Editing a minibinder against the Lj965 prophage protein

The starting design is a 93-residue helical minibinder that sits against the Lj965 prophage protein from Bacillaceae, making contact through its first and fourth helices. All structures and outcomes here are computed by a structure prediction model, not measured.

Target sequence: MLTQEEANVFINSLKRLLSEPSLEFPNPGKKLMLECKDGKNNKYAIDIVRGRQKPSKATYQTRYNKATVLIRVDIDGPPHDNPDGEEIPCPHIHIYREGFEDKWAYPLDKEMATKSEDLIQVLIDFLAYNNISNMHEINIQGGDLLDGS

Starting design: NEERKRRYFKILLEYILHKLEKAAKKGDKSLAKLVEYLEDFVESYDYMDKETIKKIIKKLIKEFDEYEKKNPGKDPKAVKMLLEILQRILESA

Predicted complex (target, then binder):
């Protein structure tokens, strides 16, 4: 269980992906885990999970030490009930709060620039939001921002 | 909080700049010139005040929007993402 001060340090740290420079975006019903580290050698996992029955449904999350969820983004899923009883529509972003884990959610457009309709764009925004300093070195296959038609 | 937002936007801008630089090598001279201007902005972003950022962003939005209109259906998807990011920075300032 992290104190809020510890969680904020991990959330705000600059991180580098350890994966190959080419990533394949998951097909429906599949998932991908990426590993990254910060400058103090703390370890993180970034998970991308796609819905099988609903290909537009996706979850992106960052875990400290492969365990504690720091940030989670949900696309095209059900609404979330916050601990105070407020219902937050999807898409939404969960941010770790001491004593509540990842149970507090906020509307996604309050935190990230992305439009939820493009899952590759959501991934790009999520990585930048998580301070992935080497993401410009990454080529994401399955959706190409370079193609004009 | 303000510093975190600048860092988030800077990382996004660097990513998009990298993709547009690749596209410009395939494209015409008009895209390449716009990408050089964007590069200058991204490199200076951390050192600019909010009013300077707003002025440059308005010009960048105008220039890239004009490029998109002149290249319907053939412009890189990265241009659309750039315009979304620039508009968000302008609104958050």
């Amino acid at each position: 269980m992290l104190t809020q001060e510890e969680a904020n340090v991990f959330i705000n740290s600059l991180k580098r992906l350890l994966s190959e420079p080419s990533l394949e975006f998951p097909n429906p019903g599949k998932k991908l885990m990426l590993e990254c580290k910060d400058g103090k050698n703390n370890k993180y996992a970034i998970d991308i999970v796609r819905g099988r029955q609903k290909p537009s449904k996706a979850t992106y999350q960052t875990r400290y030490n492969k365990a504690t969820v720091l940030i989670r983004v949900d696309i095209d899923g059900p609404p979330h009930d916050n601990p105070d009883g407020e219902e937050i529509p999807c898409p939404h972003i969960h941010i770790y709060r001491e004593g509540f884990e990842d149970k507090w959610a906020y509307p996604l457009d309050k935190e990230m620039a992305t439009k939820s309709e493009d899952l590759i764009q959501v991934l790009i925004d999520f990585l930048a939001y998580n301070n992935i300093s080497n993401m410009h070195e990454i080529n994401i296959q399955g959706g190409d921002l370079l193609d004009g038609s | 909080n303000e510093e975190r937002k600048r860092r988030y936007f800077k990382i996004l801008l660097e990513y998009i700049l990298h993709k547009l630089e690749k596209a410009a090598k395939k494209g015409d001279k008009s895209l390449a010139k716009l990408v050089e201007y964007l590069e200058d902005f991204v490199e200076s972003y951390d050192y600019m005040d909010k009013e300077t950022i707003k002025k440059i962003i308005k010009k960048l939005i105008k220039e890239f929007d004009e490029y998109e209109k002149k290249n319907p259906g053939k412009d890189p998807k990265a241009v659309k993402m750039l315009l979304e990011i620039l508009q968000r920075i302008l609104e958050s300032a």

The binder's first helix lays Tyr8, Ile11, Leu12 and Tyr15 along a largely nonpolar target surface around Ile124, Ala128, Tyr129 and Met135, with Arg4 and Arg7 making hydrogen bonds at one end. The fourth helix brings Met81, Glu84 and Arg88 toward target Gln121 and the loop around target Ala113. Each mutant is compared with the reference, the best design so far, which is initially the starting design.

The first mutant carries Asp75Gly, in a binder loop where the aspartate has no lasting contact with the target. It is predicted to bind worse. Glycine makes no steady contact either, while binder Leu12 and Met81 lose target Ile124, and Tyr8 loses its hydrogen bond to the target backbone. A more flexible loop may position the helices less well.

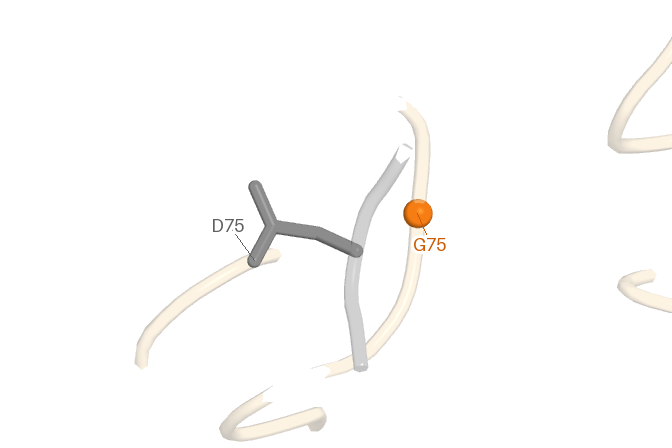
Asp75Gly, with the old binder overlaid on the new pose and no target residue near enough to draw; close-ups show the old side chain in gray, the new in orange and target residues in blue. Only one of the repeated predictions is pictured each time, with dashes for its possible hydrogen bonds; the description keeps to bonds found in a majority of the models.

Arg4Tyr replaces an arginine that hydrogen bonds to target Asn12 and to the backbone of target Ile11 and Tyr129. The edit is predicted to be tolerated, with no clear gain, so the reference stays. Tyrosine rests against the same residues and keeps the bond to the Tyr129 backbone. Ring packing may compensate for the lost hydrogen bonds.

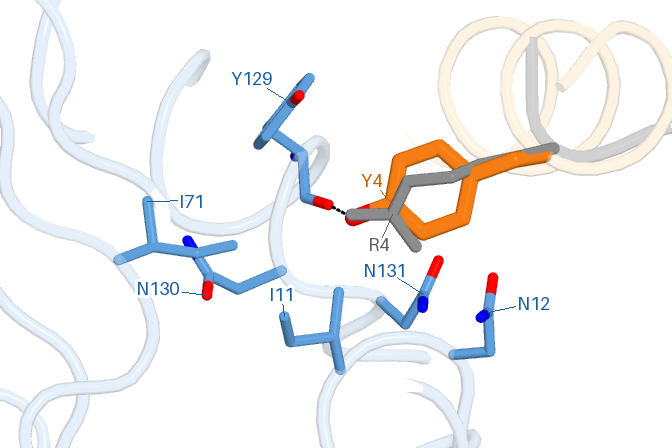
Arg4Tyr with target Ile11, Asn12 and Tyr129.

Tyr8Met changes a ring that nestles among target Met112, Asp125, Ala128 and Tyr129 and hydrogen bonds to the backbone of target Ala113. Predicted binding is reduced. Methionine keeps the packing partners but loses the hydrogen bond, and the binder shifts. Filling this space is apparently not enough without tyrosine's shape and hydroxyl.

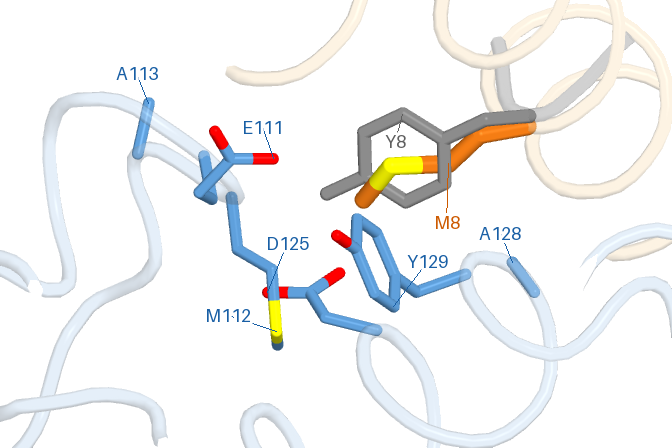
Tyr8Met with target Met112, Ala113, Asp125, Ala128 and Tyr129.

Glu84Gly removes a fourth-helix side chain that hydrogen bonds to target Gln121. Predicted binding is essentially unchanged, and the reference is kept. Glycine has no steady contact, which suggests that this bond adds little here, as is common for polar contacts that compete with water.

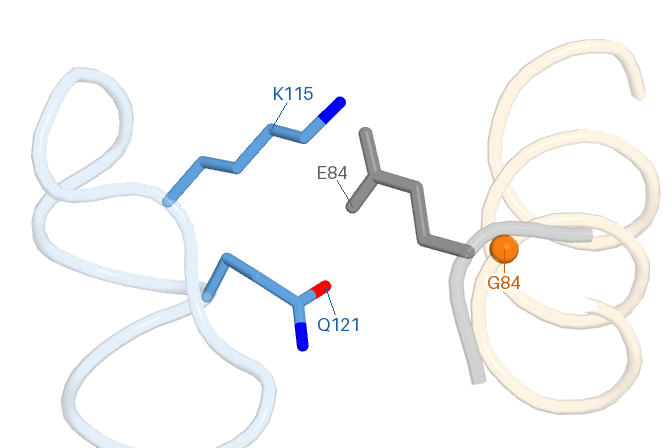
Glu84Gly with target Lys115 and Gln121.

In Arg7Tyr, the outgoing arginine hydrogen bonds to the backbone of target Asn12 and both bonds to and lies against target Asn131. This mutant is less likely to bind, by the model. Tyrosine only grazes Asn131. A rigid ring probably cannot follow the path by which arginine reaches its polar partners.

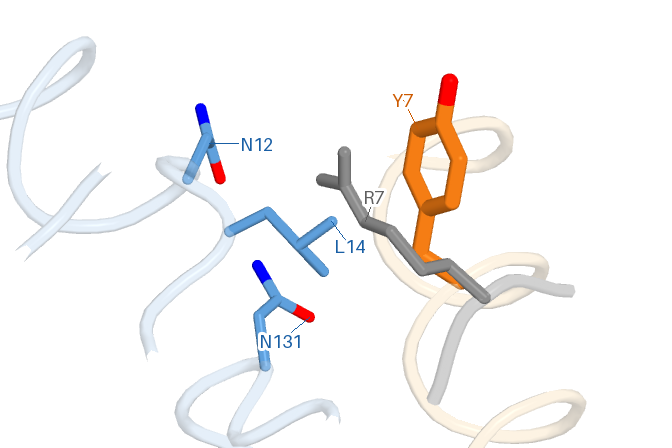
Arg7Tyr with target Asn12, Leu14 and Asn131.

Glu14Arg reverses the charge of a first-helix residue that just brushes target His136. The edit is predicted to be severely damaging. The new arginine finds no steady partner, the binder moves, and its Arg4, Arg7 and Tyr8 each lose a contact. Glutamate's slight contact does not explain so large an effect, though altered charge balance is one possibility.

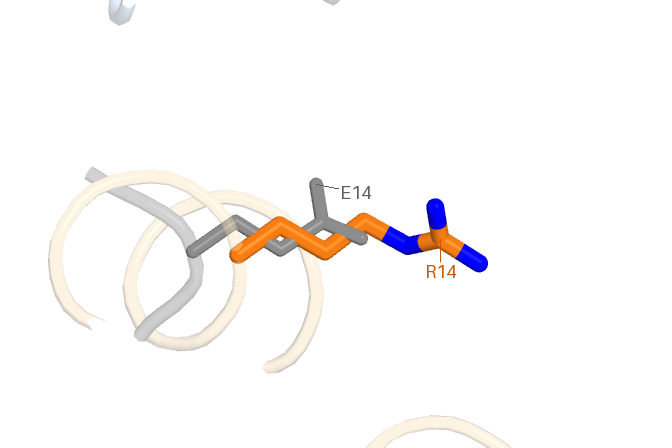
Glu14Arg, with no target residue close enough to be drawn.

Tyr8His puts a smaller, more polar ring in place of the tyrosine that links target Ala113 to the surface around Ala128. The mutant is predicted to bind far worse. The model cannot place it with confidence, so no new contacts can be read. Histidine is plausibly too short to span the site as tyrosine does.

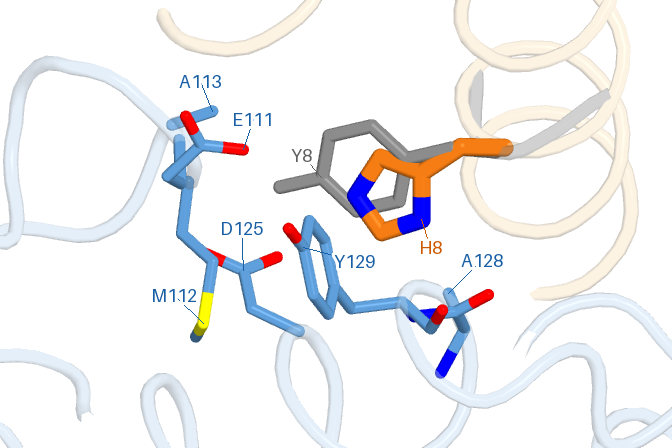
Tyr8His overlaid on the reference pose, with target Met112, Ala113, Asp125, Ala128 and Tyr129.

Tyr8Asn exchanges the same tyrosine, with its packing and backbone hydrogen bond, for a short amide. This is predicted to be very harmful. Again no reliable arrangement emerges. Methionine's milder penalty suggests that nonpolar bulk supplies part of what this site needs, and asparagine has little of it.

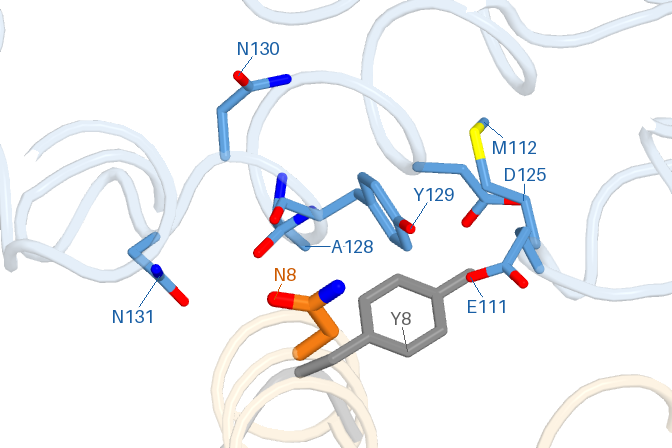
Tyr8Asn overlaid on the reference pose, with target Met112, Asp125, Ala128 and Tyr129.

Tyr15Trp enlarges the binder ring that lies against target Ile124 and Met135. The model rates this mutant less likely to bind. Tryptophan keeps those partners without adding others, while binder Met81 loses target Ile124 and Glu84 loses target Gln121. The larger ring may ease the fourth helix away.

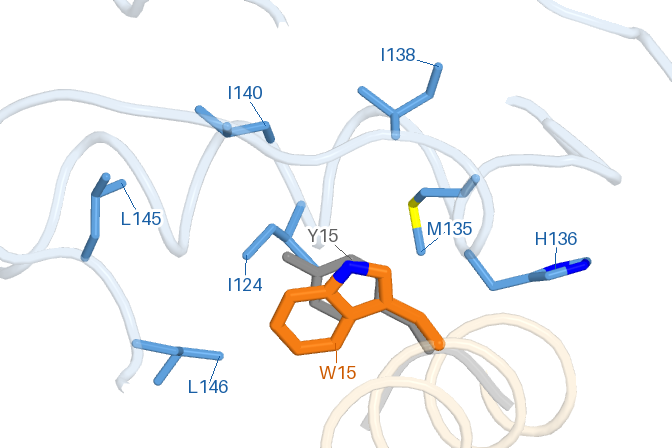
Tyr15Trp with target Ile124, Met135, Ile138 and Leu145.

Met81Phe replaces a flexible side chain that touches target Gln121 and Ile124. The edit is predicted to be advantageous, and this mutant becomes the reference. Phenylalanine keeps those contacts and also reaches target Thr114 and Asp125. Elsewhere, binder Tyr8 gains a hydrogen bond to target Asp125, Glu84 gains one to the backbone of target Lys115, and Lys77 forms a salt bridge with target Asp118. The broad, rigid ring probably fills the space between the target's loop and helix more fully.

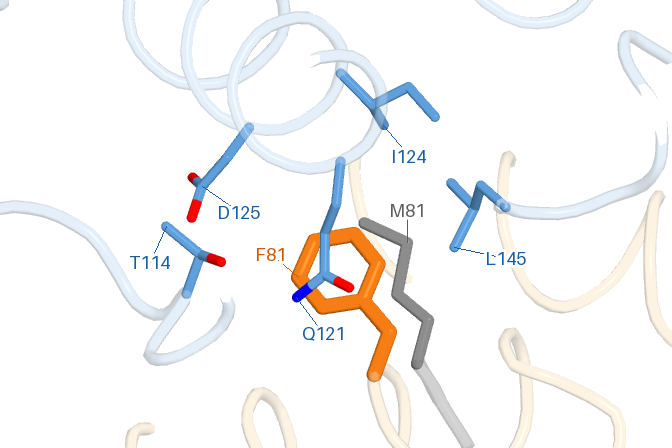
Met81Phe with target Thr114, Gln121, Ile124 and Asp125.

On this background, Leu12Ile moves the branch point of a side chain that sits against target Ile124, Asp125 and Ala128. Predicted binding is sharply reduced. Isoleucine loses Asp125, the binder shifts, and its Phe81 loses target Thr114 and Asp125. The two isomers are similarly hydrophobic, so shape is the likely cause: branching next to the backbone may not fit this close interface.

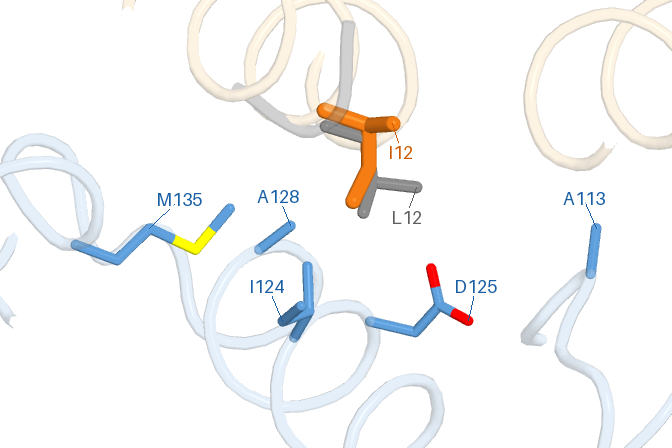
Leu12Ile with target Ile124, Asp125 and Ala128.

Arg4Lys keeps the positive charge of a residue that now touches and hydrogen bonds to both target Asn12 and Tyr129, the latter through its backbone. The mutant is predicted to bind much worse. Lysine holds on to Tyr129 but loses Asn12. Since uncharged tyrosine is tolerated in the starting design, a broad, flat group that reaches both residues seems to matter more than charge.

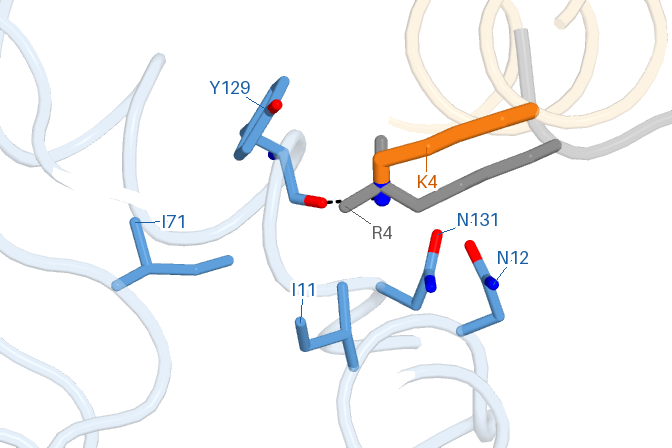
Arg4Lys with target Ile11, Asn12 and Tyr129.

Ala78Thr adds bulk to a fourth-helix residue in glancing contact with target Leu145. It is predicted to be harmful. Threonine makes no steady contact and the binder shifts, parting its Lys77 from target Asp118 and Leu145 and its Phe81 from target Thr114. Threonine may crowd this spot, and it also favors helices less than alanine does.

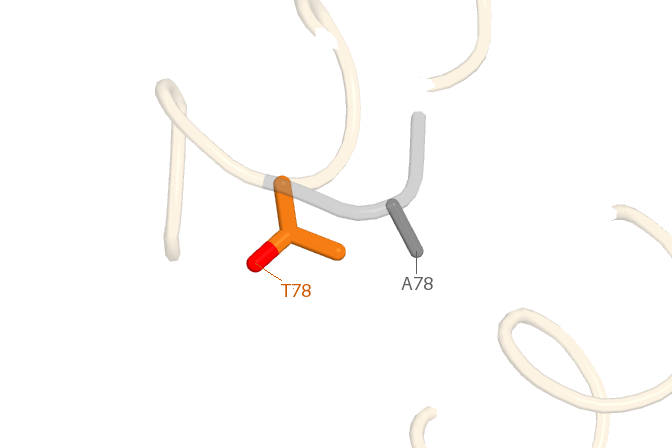
Ala78Thr, with the old binder overlaid on the new pose and no target residue near enough to draw.

Tyr8Asn is now made alongside Phe81, where the tyrosine hydrogen bonds to target Asp125 and the Ala113 backbone and lies against Asp125, Ala128 and Tyr129. The mutant is predicted to bind worse. Asparagine only skims target Ala128, Tyr129 and Asn131, and binder Leu12 and Phe81 both lose target Asp125, though polar contacts appear elsewhere. The penalty is milder than before, perhaps because Phe81 helps hold the complex together, but asparagine still seems too small.

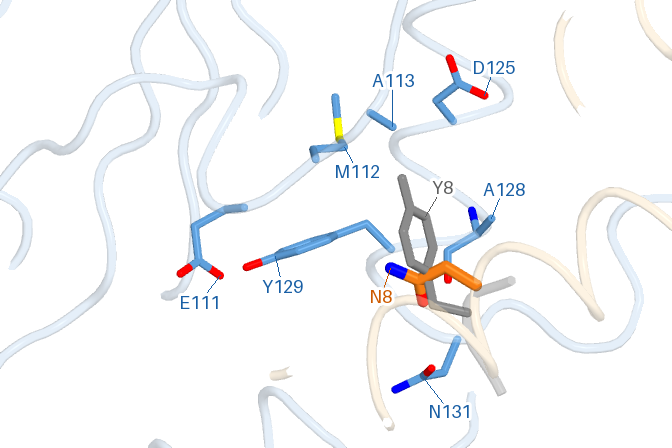
Tyr8Asn with target Ala113, Asp125, Ala128, Tyr129 and Asn131.

Arg88Met replaces an arginine that touches target Ala113 and hydrogen bonds to the backbone of target Asp109 and Met112. Predicted binding is improved, and the edit joins Phe81 in the reference. Methionine lies along target Glu111, Met112 and Ala113, while binder Lys77 loses its salt bridge. Nonpolar packing may suit this stretch better than a charged group that must shed water to form its hydrogen bonds.

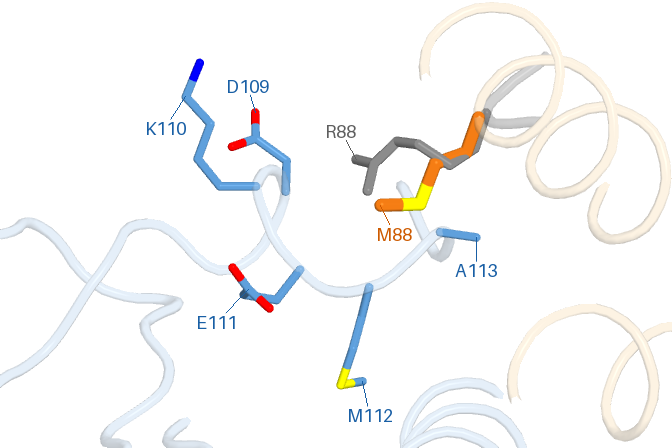
Arg88Met with target Asp109, Glu111, Met112 and Ala113.

Arg7Leu changes the arginine that hydrogen bonds to the backbone of target Asn12 and now rests against target Leu14 and Asn131. This mutant is far less likely to bind, by the model. Its placement is too uncertain to give contacts. Both leucine and tyrosine lose ground here, which suggests a need for arginine's reach and hydrogen bond donors.

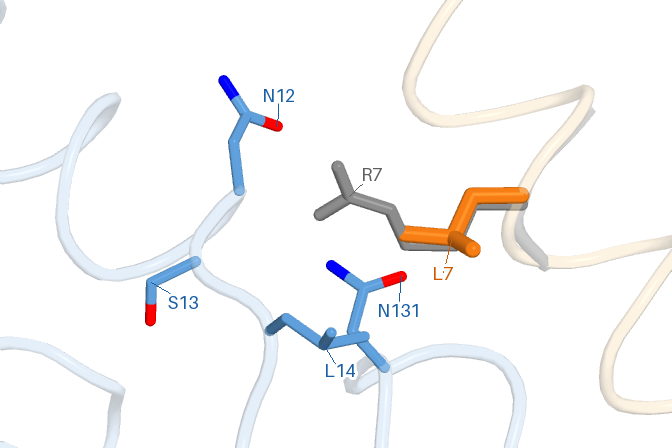
Arg7Leu overlaid on the reference pose, with target Asn12, Leu14 and Asn131.

The best design overall carries Met81Phe and Arg88Met. It has a confidently modelled interface and is predicted to bind far better than the starting design.

Final design: NEERKRRYFKILLEYILHKLEKAAKKGDKSLAKLVEYLEDFVESYDYMDKETIKKIIKKLIKEFDEYEKKNPGKDPKAVKFLLEILQMILESA

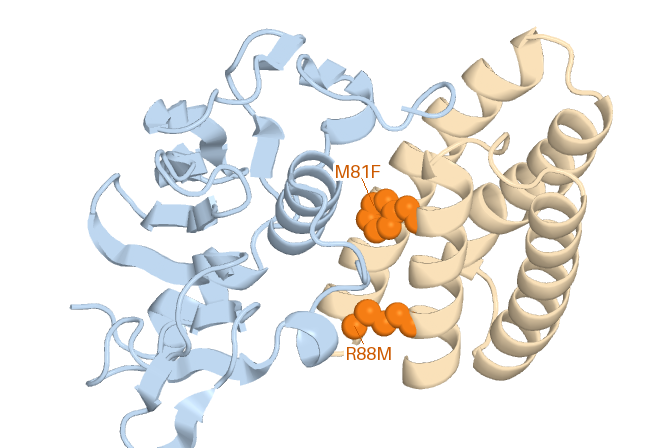
The final complex, with the target in pale blue, the binder in pale orange and the side chains that differ from the start as orange spheres.

The predictions favor a closely fitted core on the binder's first helix. Position 8 is best served by tyrosine, which covers target Ala128 and Tyr129 and bonds to Asp125 and the Ala113 backbone. Leu12 and Tyr15 fit around target Ile124, and binder Ile11, never varied, adds contact with target Ala128 and Met135. Near target Asn12, the model prefers arginine at position 7 and accepts arginine or tyrosine at position 4.

On the fourth helix, the predictions favor nonpolar packing: phenylalanine at 81, between target Thr114 and Ile124, and methionine at 88, along target Glu111 to Ala113. Glu84 appears dispensable, at least in the starting design. The model disfavors smaller side chains at 8, lysine at 4, early branching at 12 or 78, and a larger ring at 15. It also argues for keeping binder Glu14 and Asp75, which make little or no target contact yet cost predicted binding when replaced by arginine and glycine, respectively.